Antibody substitutions against fluoroacetyl-CoA thioesterase

The target is a bacterial fluoroacetyl-CoA thioesterase: MEFNVREGMTAAMEIYVTENDTAIKLGSGNLRVLATPAMIALMENTSKSSVDLHLPFGYTTVGIDLNIKHIKASTVGMKIRCEAHLIKVEDKKLFFKVQAWDETGKIGEGNHTRYIVNSEEFMKKIQL

The starting antibody Fv, numbered sequentially along each chain: VH: QVQLQESGPGLVKPSQTLSLTCSFSGFSLSTSDQSFGWIRQPSGKGLEWLAYIFPRIFPNYNPSLKSRLTISKDTSKNQVSLKITSVTAADTAVYFCARLQKAAILYWGQGTLVTVSS VL: DIQMTQSTSSLSASVGDRVTITCRASQRINKALAWYQQKPGKAVKLLIYYADKLLSGVPSRFSGSGSGTDYTLTISSLQQEDFATYFCQQTYDTPRTFGQGTKLEIK

Structure prediction before any mutation:
Amino acid sequence: MEFNVREGMTAAMEIYVTENDTAIKLGSGNLRVLATPAMIALMENTSKSSVDLHLPFGYTTVGIDLNIKHIKASTVGMKIRCEAHLIKVEDKKLFFKVQAWDETGKIGEGNHTRYIVNSEEFMKKIQL
Amino acid sequence: QVQLQESGPGLVKPSQTLSLTCSFSGFSLSTSDQSFGWIRQPSGKGLEWLAYIFPRIFPNYNPSLKSRLTISKDTSKNQVSLKITSVTAADTAVYFCARLQKAAILYWGQGTLVTVSS
Amino acid sequence: DIQMTQSTSSLSASVGDRVTITCRASQRINKALAWYQQKPGKAVKLLIYYADKLLSGVPSRFSGSGSGTDYTLTISSLQQEDFATYFCQQTYDTPRTFGQGTKLEIK
Repeated sequence: MEFNVREGMTAAMEIYVTENDTAIKLGSGNLRVLATPAMIALMENTSKSSVDLHLPFGYTTVGIDLNIKHIKASTVGMKIRCEAHLIKVEDKKLFFKVQAWDETGKIGEGNHTRYIVNSEEFMKKIQL
Repeated sequence: QVQLQESGPGLVKPSQTLSLTCSFSGFSLSTSDQSFGWIRQPSGKGLEWLAYIFPRIFPNYNPSLKSRLTISKDTSKNQVSLKITSVTAADTAVYFCARLQKAAILYWGQGTLVTVSS
Repeated sequence: DIQMTQSTSSLSASVGDRVTITCRASQRINKALAWYQQKPGKAVKLLIYYADKLLSGVPSRFSGSGSGTDYTLTISSLQQEDFATYFCQQTYDTPRTFGQGTKLEIK
């Protein structure tokens, strides 16, 4: 199957940090700041969205690798901007550069790898 | 059954803002990760896409019309809306709302005619 | 913008005929092409996506083919309900432009 995904594909998202996005709420820490896993979930969603429209019906991507640094804390109510850039395609493997900012500057960056799968076949395989 | 129904003013005067609403049945916007759009067809002419709205990323607009278009989603009303500012006679068309599957339009509404006339 | 051209605006045919409708892109679109059927008073229907993938529930007499810049929709044995206008759309890049349409009329 030839997939119509190309290096240079991008997407951007913005969210406001809510109470449900905090480390204390998610259990990843004790402080009322944007949780690292919440920032990473935003990065994954942005990466998925940059390519999803270009896949055939019945196909999606799954995350297989993350190498992310969370370099600055953000408080509830702050606006977070995330960008994802598809920098390399190797068959079904998609390599993304991901970056995020709050209102004061960059808060995180790194690399993310996704793999193209057929949704039905993937779900059948894990149900055995 | 998935059903889409456009609602619009029918007649709009030049320079005013055209507002269109698409109401959905057979699924819920609040629990859906679906994308939606608007397409128009002037009388005797081809189809022109206007805007797409996605679950979480920024909307995508036709570049030739971008400064005049706003697409939005109201999950509590199960509706998607389009506004076109500063309309002229060139905006007279049948307007369709759409639900996408990937880049293709899987479901279309029946269309609603909007005439721009003094 | 990628321009989509359907060189034939109208075709006349009889029930039972084999019909082909063509669509040409102004650049290569890597099979990112959809075909739609439009009838007066009815919602537009998606027939084919990704150039040659038949949507579930569409009759098997419909098929799509092509690559690069040249694409075709084929109806192998025309039925009474197939008289309609057919549009192609490239789904490769923004704006996702449509062909002008080909009206299929009864002979």

All structures and binding outcomes here are predictions, with no measured affinities behind them.

The first mutant, VH F58R/VL Y50R, ranks far lower than the start. In the start, VH F58 in CDR-H2 lies against target A12 and E14, and VL Y50 in CDR-L2 hydrogen-bonds to the backbone of target E2. With both rings replaced by charged side chains, the model cannot place the antibody reliably. Either substitution could be responsible, and the start remains the running best.

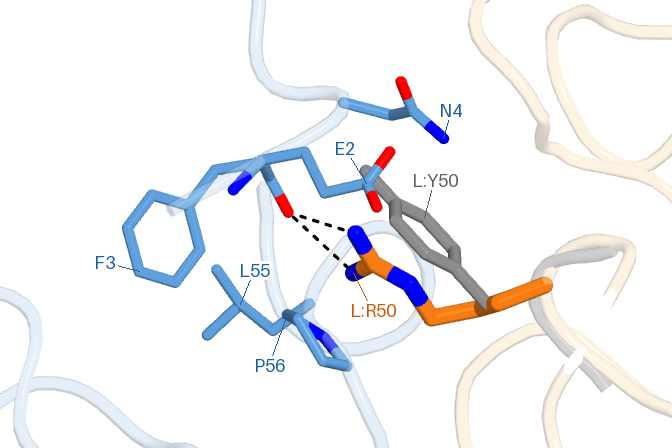
VL Y50R near target E2, N4 and P56, with the old side chain gray, the new one orange and target residues blue. Here and below, any dashes link polar atoms that lie close in one sampled model; the text counts only contacts that most of the models share.

VH R56Y/K102G is predicted to bind much worse. VH R56 originally touches target M13, while VH K102 in CDR-H3 forms a salt bridge with target D52, hydrogen-bonds to the backbone of Y59 and runs along L53, L55, P56 and F57. The mutant yields no dependable complex. Losing the lysine side chain is a plausible cause, although the pair does not isolate it.

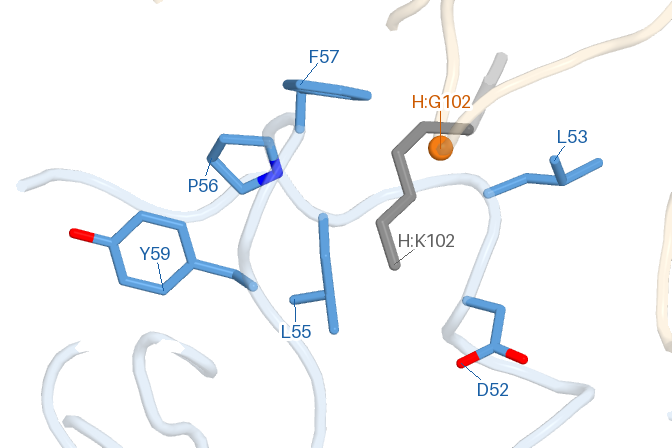
VH K102G with target D52, L53, F57 and Y59.

VL D93W, in CDR-L3, brings a large predicted loss. The aspartate only grazes target R6, and the mutant's placement is too uncertain to interpret, so the contacts explain little. A small acid may suit the neighborhood of that arginine better than a bulky ring does.

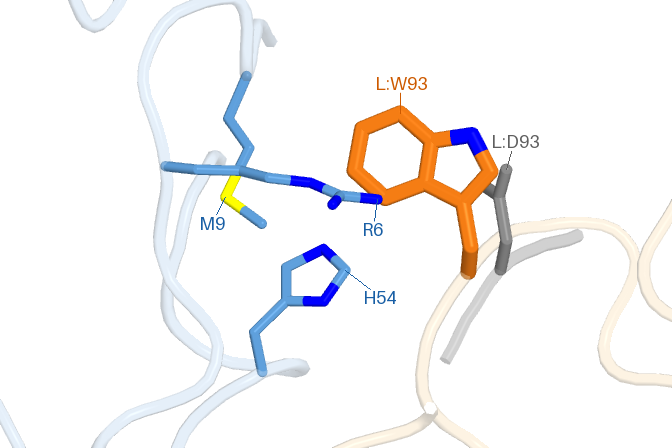
VL D93W beside target R6, M9 and H54.

VH S35I, in CDR-H1, ranks far higher and becomes the running best. Serine hardly reaches target L53, whereas isoleucine sits against it. Elsewhere, VH Y52 now also meets target L53, VH I57 reaches target T46, and VH A103 gains a backbone-to-backbone hydrogen bond with target L55. The larger, nonpolar side chain probably helps bury the target leucine and lets the neighboring loops settle closer.

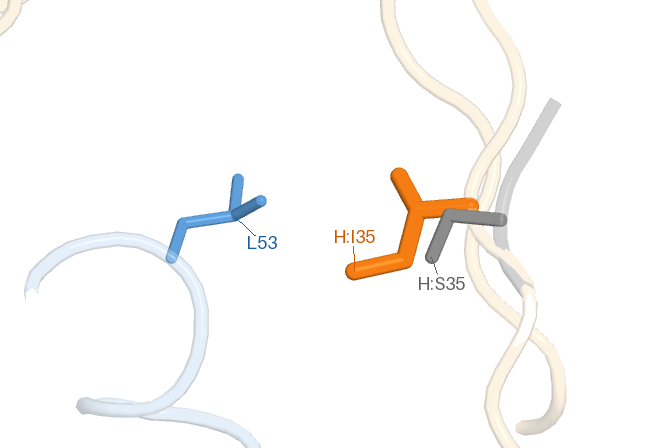
VH S35I next to target L53.

Added to that design, VH A104E gives a large predicted gain and is carried forward too. The alanine in CDR-H3 simply touches target F57, while glutamate hydrogen-bonds to that residue's backbone. VH K102 shifts as well, leaving target P56 and F57 to lie against D52 and hydrogen-bond to T60, and VL Y50 moves its hydrogen bond from the backbone of target N4 to that of E2. Even a hydrophobic residue has a polar backbone, and engaging it may help hold this loop in place.

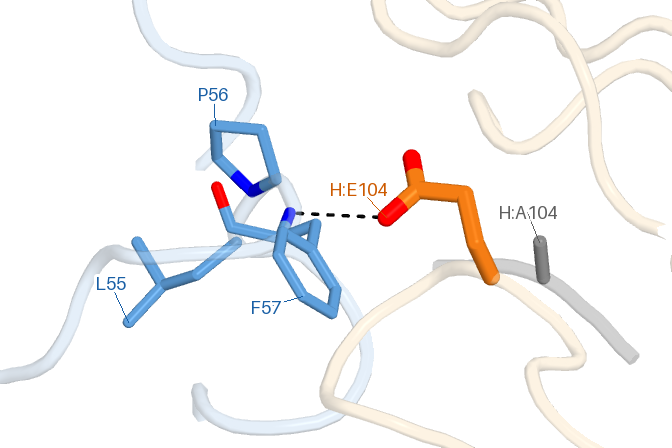
VH A104E with target L55, P56 and F57.

VL N30L ranks about level with the running best and is not kept. The asparagine in CDR-L1 contacts target E2 and N4, hydrogen-bonding to the latter through both backbone and side chain. Leucine merely brushes target E2, while VH K102 and VL Y50 pick up contact with target P56. The lost bonds may be worth little, as is common where water can replace them, or the new contacts may compensate.

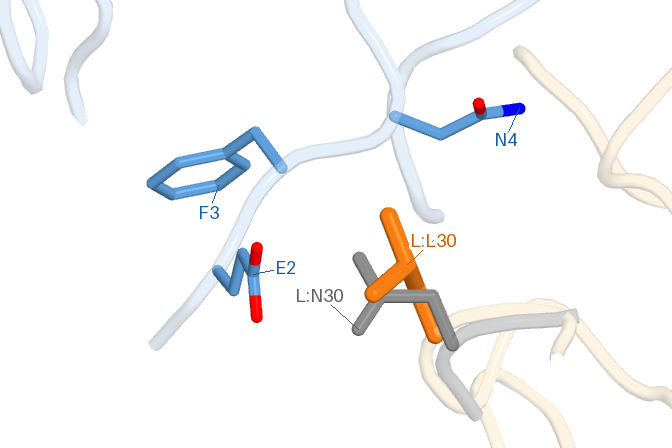
VL N30L near target E2, F3 and N4.

With VH I57D, the antibody is much less likely to bind, by the model. The isoleucine in CDR-H2 spans target A11, A12 and M13 on a strand and T46 and S49 on a helix. Aspartate holds no lasting contact. Its neighbors suffer too: VH R56 leaves target M13, and VH F58 loses its backbone hydrogen bond with target A12 and its contact with E14. This largely nonpolar patch probably cannot repay the cost of stripping water from a charge.

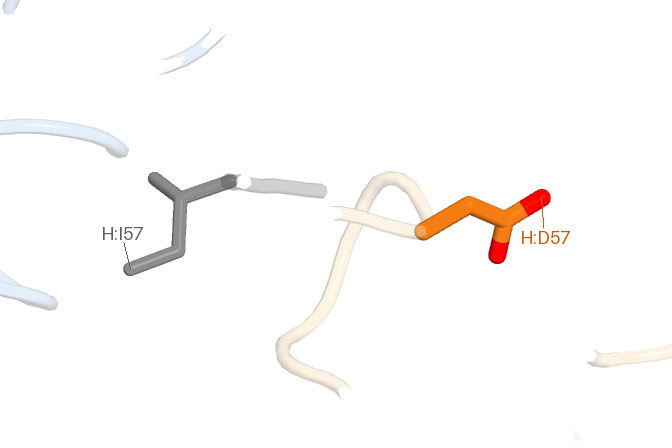
VH I57D, with the old binder laid onto the new pose and no target residue close enough to draw.

VH F58Y ranks far lower. Phenylalanine rests along target A12, M13 and E14 and pairs its backbone with that of A12. Tyrosine keeps all of this and adds hydrogen bonds to target E14 and R81, so the contacts do not explain the loss. Perhaps the hydroxyl and its charged partners give up more with water than they recover from each other. An extra hydrogen bond does not guarantee a better design.

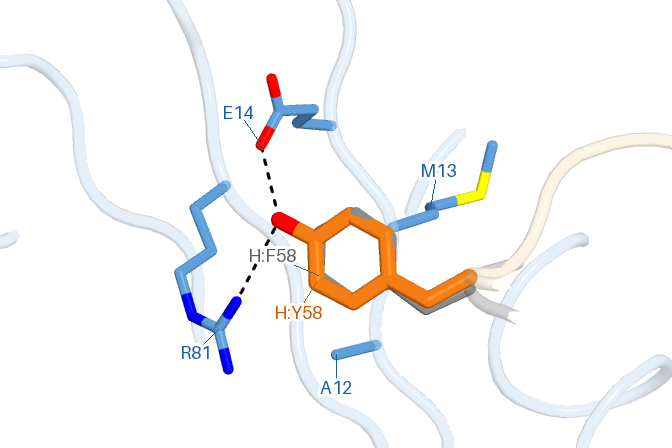
VH F58Y with target A12, M13, E14 and R81.

VH E104Y/VL D93Y is predicted to bind much worse. VH Y104 touches target F57 but lacks the glutamate's bond to its backbone. VL D93, which forms a salt bridge with target R6 in the running best, gives way to a ring that only leans on that arginine. VH K102 also loses its hydrogen bond to target T60. Both substitutions trade a specific polar interaction for aromatic contact, which likely accounts for the loss, though their shares are unknown.

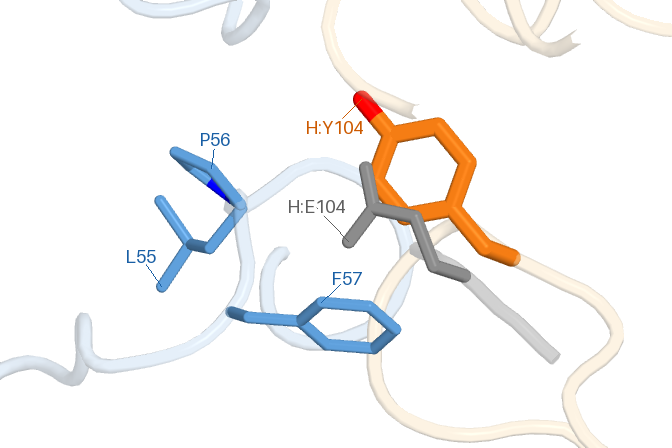
VH E104Y beside target L55, P56 and F57.

VL Y92M leaves the ranking essentially unchanged, so the tyrosine stays. That CDR-L3 residue lies against target N4 and R6. Methionine gives up the packing against target R6 but keeps the N4 contact and the hydrogen bond from its own backbone to R6. A backbone bond needs no particular side chain, which may explain the tolerance.

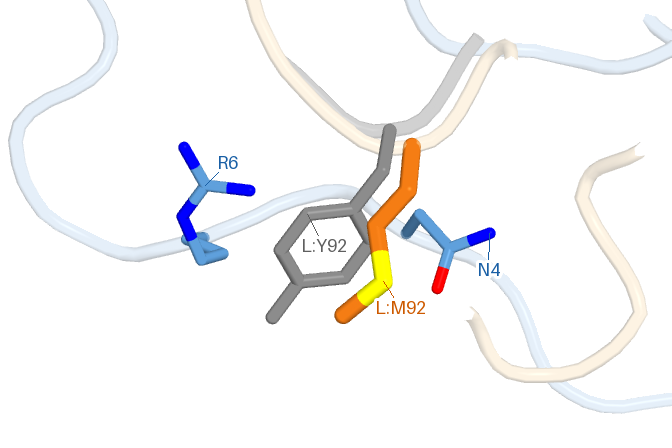
VL Y92M with target N4 and R6.

The framework substitution VL Y49R ranks lower. Both side chains contact target F57, but CDR-H3 changes around them. Hydrogen bonds disappear between VH E104 and target F57, VH A103 and target L55, and VH K102 and target T60. The cost therefore seems indirect, with the new positive charge perhaps disturbing the arrangement around VH E104.

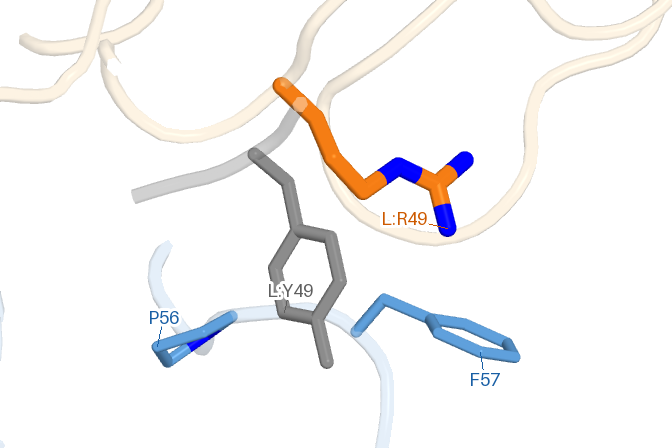
VL Y49R near target P56 and F57.

VH Q34S/I57N produces a large predicted loss. Neither residue at VH position 34 keeps steady contact with the target. VH N57 abandons the strand and helix that isoleucine covers, VH F58 again loses its backbone bond with target A12, and VH K102 loses its bond to target Y59. An effect of VH Q34S cannot be excluded, but the resemblance to VH I57D suggests that this patch disfavors small polar side chains even when they are neutral.

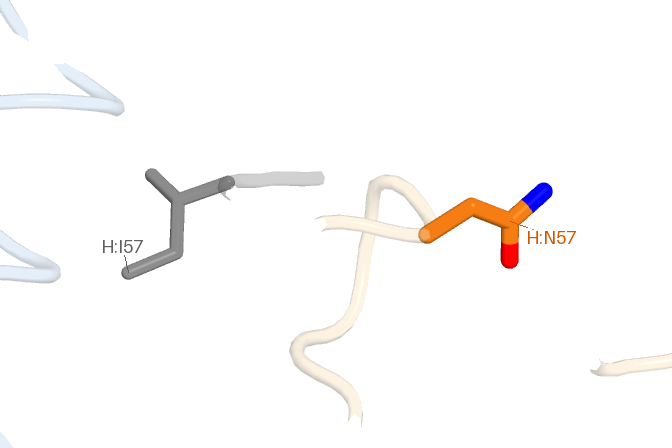
VH I57N, with the old binder superimposed on the new pose and no target residue near enough to show.

VH R56L makes binding far less likely, by the model. Arginine touches target M13, and leucine keeps that contact while adding one with target N45. The contacts offer no explanation. Arginine's charge or its ease in water may matter here, so a nonpolar partner alone is weak grounds for choosing a nonpolar side chain.

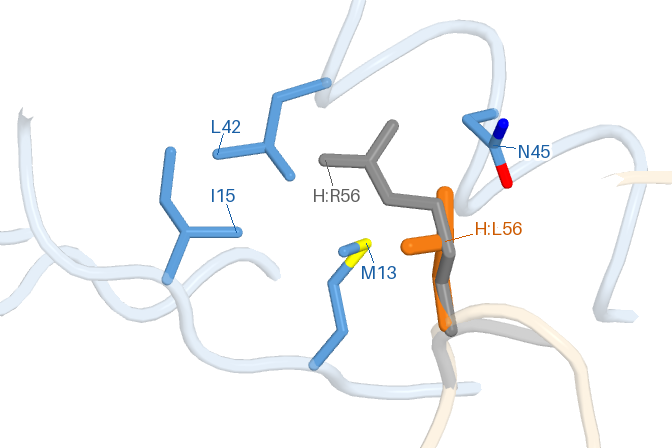
VH R56L among target M13, I15, L42 and N45.

VH Q101F/VL T94L is predicted to bind better, and both substitutions join the running best. VH F101 contacts target F57 as the glutamine does, now with an aromatic ring. VL T94 has no stable contact, whereas leucine reaches target L53, and VL R96 ceases to pack against that residue. Both changes put nonpolar surface against nonpolar target side chains, a likely source of the gain, but neither can be credited alone.

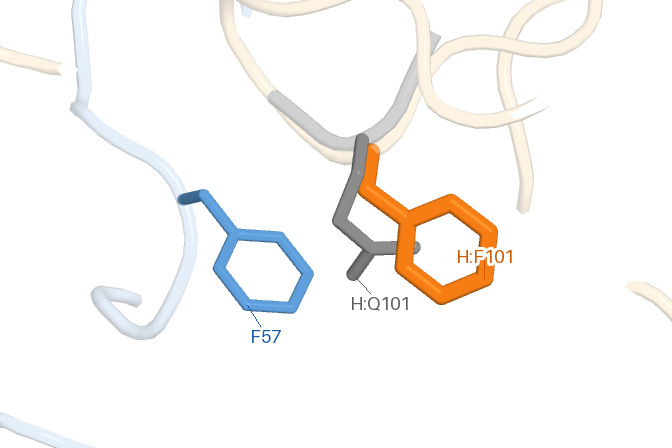
VH Q101F next to target F57.

VH F58W/VL Y49W ranks far below this new running best. VH W58 retains the phenylalanine's contacts and extends to target R81. VL W49 keeps the tyrosine's contact with target F57 and adds M1 and P56. These added contacts do not account for the result. The larger rings may fit with strain, which would agree with VH F58Y, but either tryptophan could be at fault.

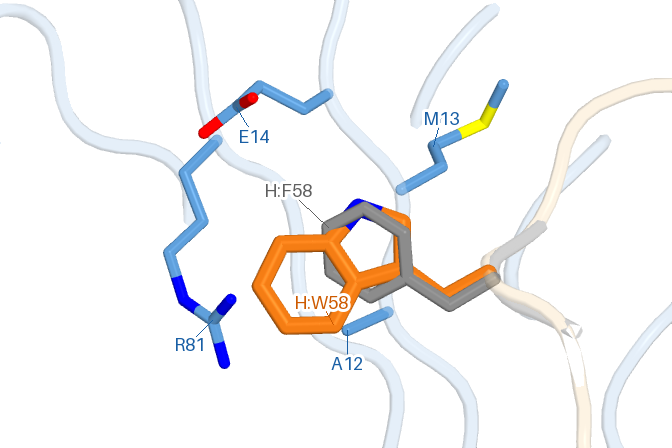
VH F58W with target A12, M13, E14 and R81.

VH K102I is predicted to bind much worse. The lysine forms a salt bridge with target D52 and hydrogen-bonds to target T60 and the backbone of Y59, despite lying near the like charge of target K48. Isoleucine retains only packing against target D52 and L55, and VH A103 loses its backbone bond with target L55. The lysine's polar network appears to outweigh any repulsion, consistent with the earlier mutant containing VH K102G.

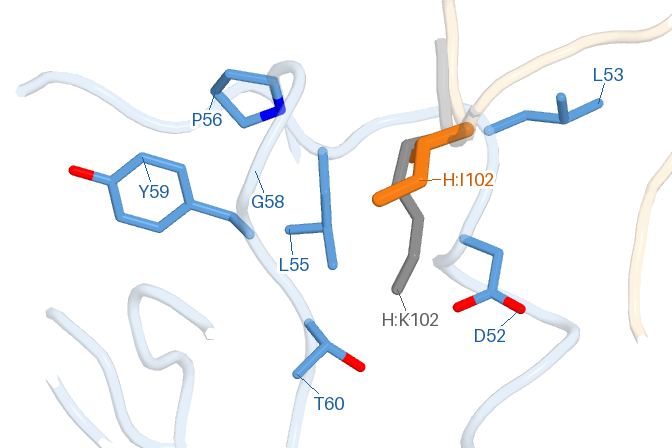
VH K102I with target D52, L55, Y59 and T60.

The best design overall carries VH S35I/Q101F/A104E and VL T94L. It ranks far higher than the start, and its interface is predicted with confidence.

Its sequence is: VH: QVQLQESGPGLVKPSQTLSLTCSFSGFSLSTSDQIFGWIRQPSGKGLEWLAYIFPRIFPNYNPSLKSRLTISKDTSKNQVSLKITSVTAADTAVYFCARLFKAEILYWGQGTLVTVSS VL: DIQMTQSTSSLSASVGDRVTITCRASQRINKALAWYQQKPGKAVKLLIYYADKLLSGVPSRFSGSGSGTDYTLTISSLQQEDFATYFCQQTYDLPRTFGQGTKLEIK

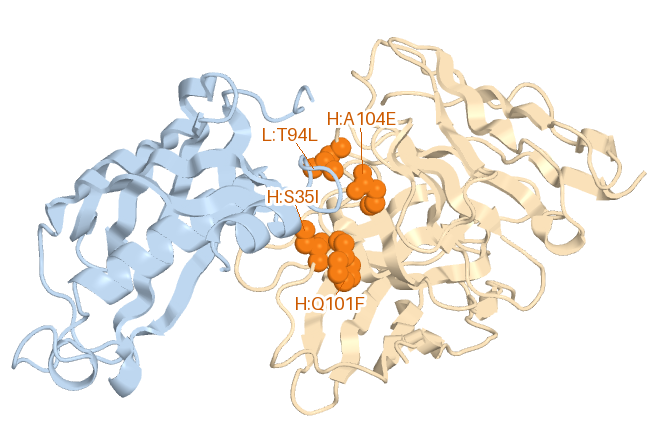
The whole final complex, with the target pale blue, the binder pale orange and side chains that differ from the start as orange spheres.

The predictions favor a binder that covers the nonpolar side chains of the target loop from D52 to F57 while bonding to its polar groups. Target L53 is best surrounded by hydrophobic residues, namely VH I35 with VH Y52, VH F54 and VL L94. Target F57 is met by VH F101, VL Y49 and VL L55, although the support for VH F101 and VL L94 is joint. The polar side calls for lysine at VH 102, reaching target D52, Y59 and T60, and glutamate at VH 104, bonding to the backbone of target F57. Along the target strand from A11 to E14, the model prefers arginine at VH 56, a branched hydrophobic side chain at VH 57 and phenylalanine at VH 58. Aspartate at VL 93 suits target R6, while VL 30 and VL 92 each tolerate the one replacement tried.

The predictions argue against small polar residues at VH 57, leucine at VH 56, larger rings at VH 58, arginine at VL 49, aromatics at VL 93 and removing the lysine at VH 102. They favor side chains matched to the local chemistry over those that simply touch more of the target.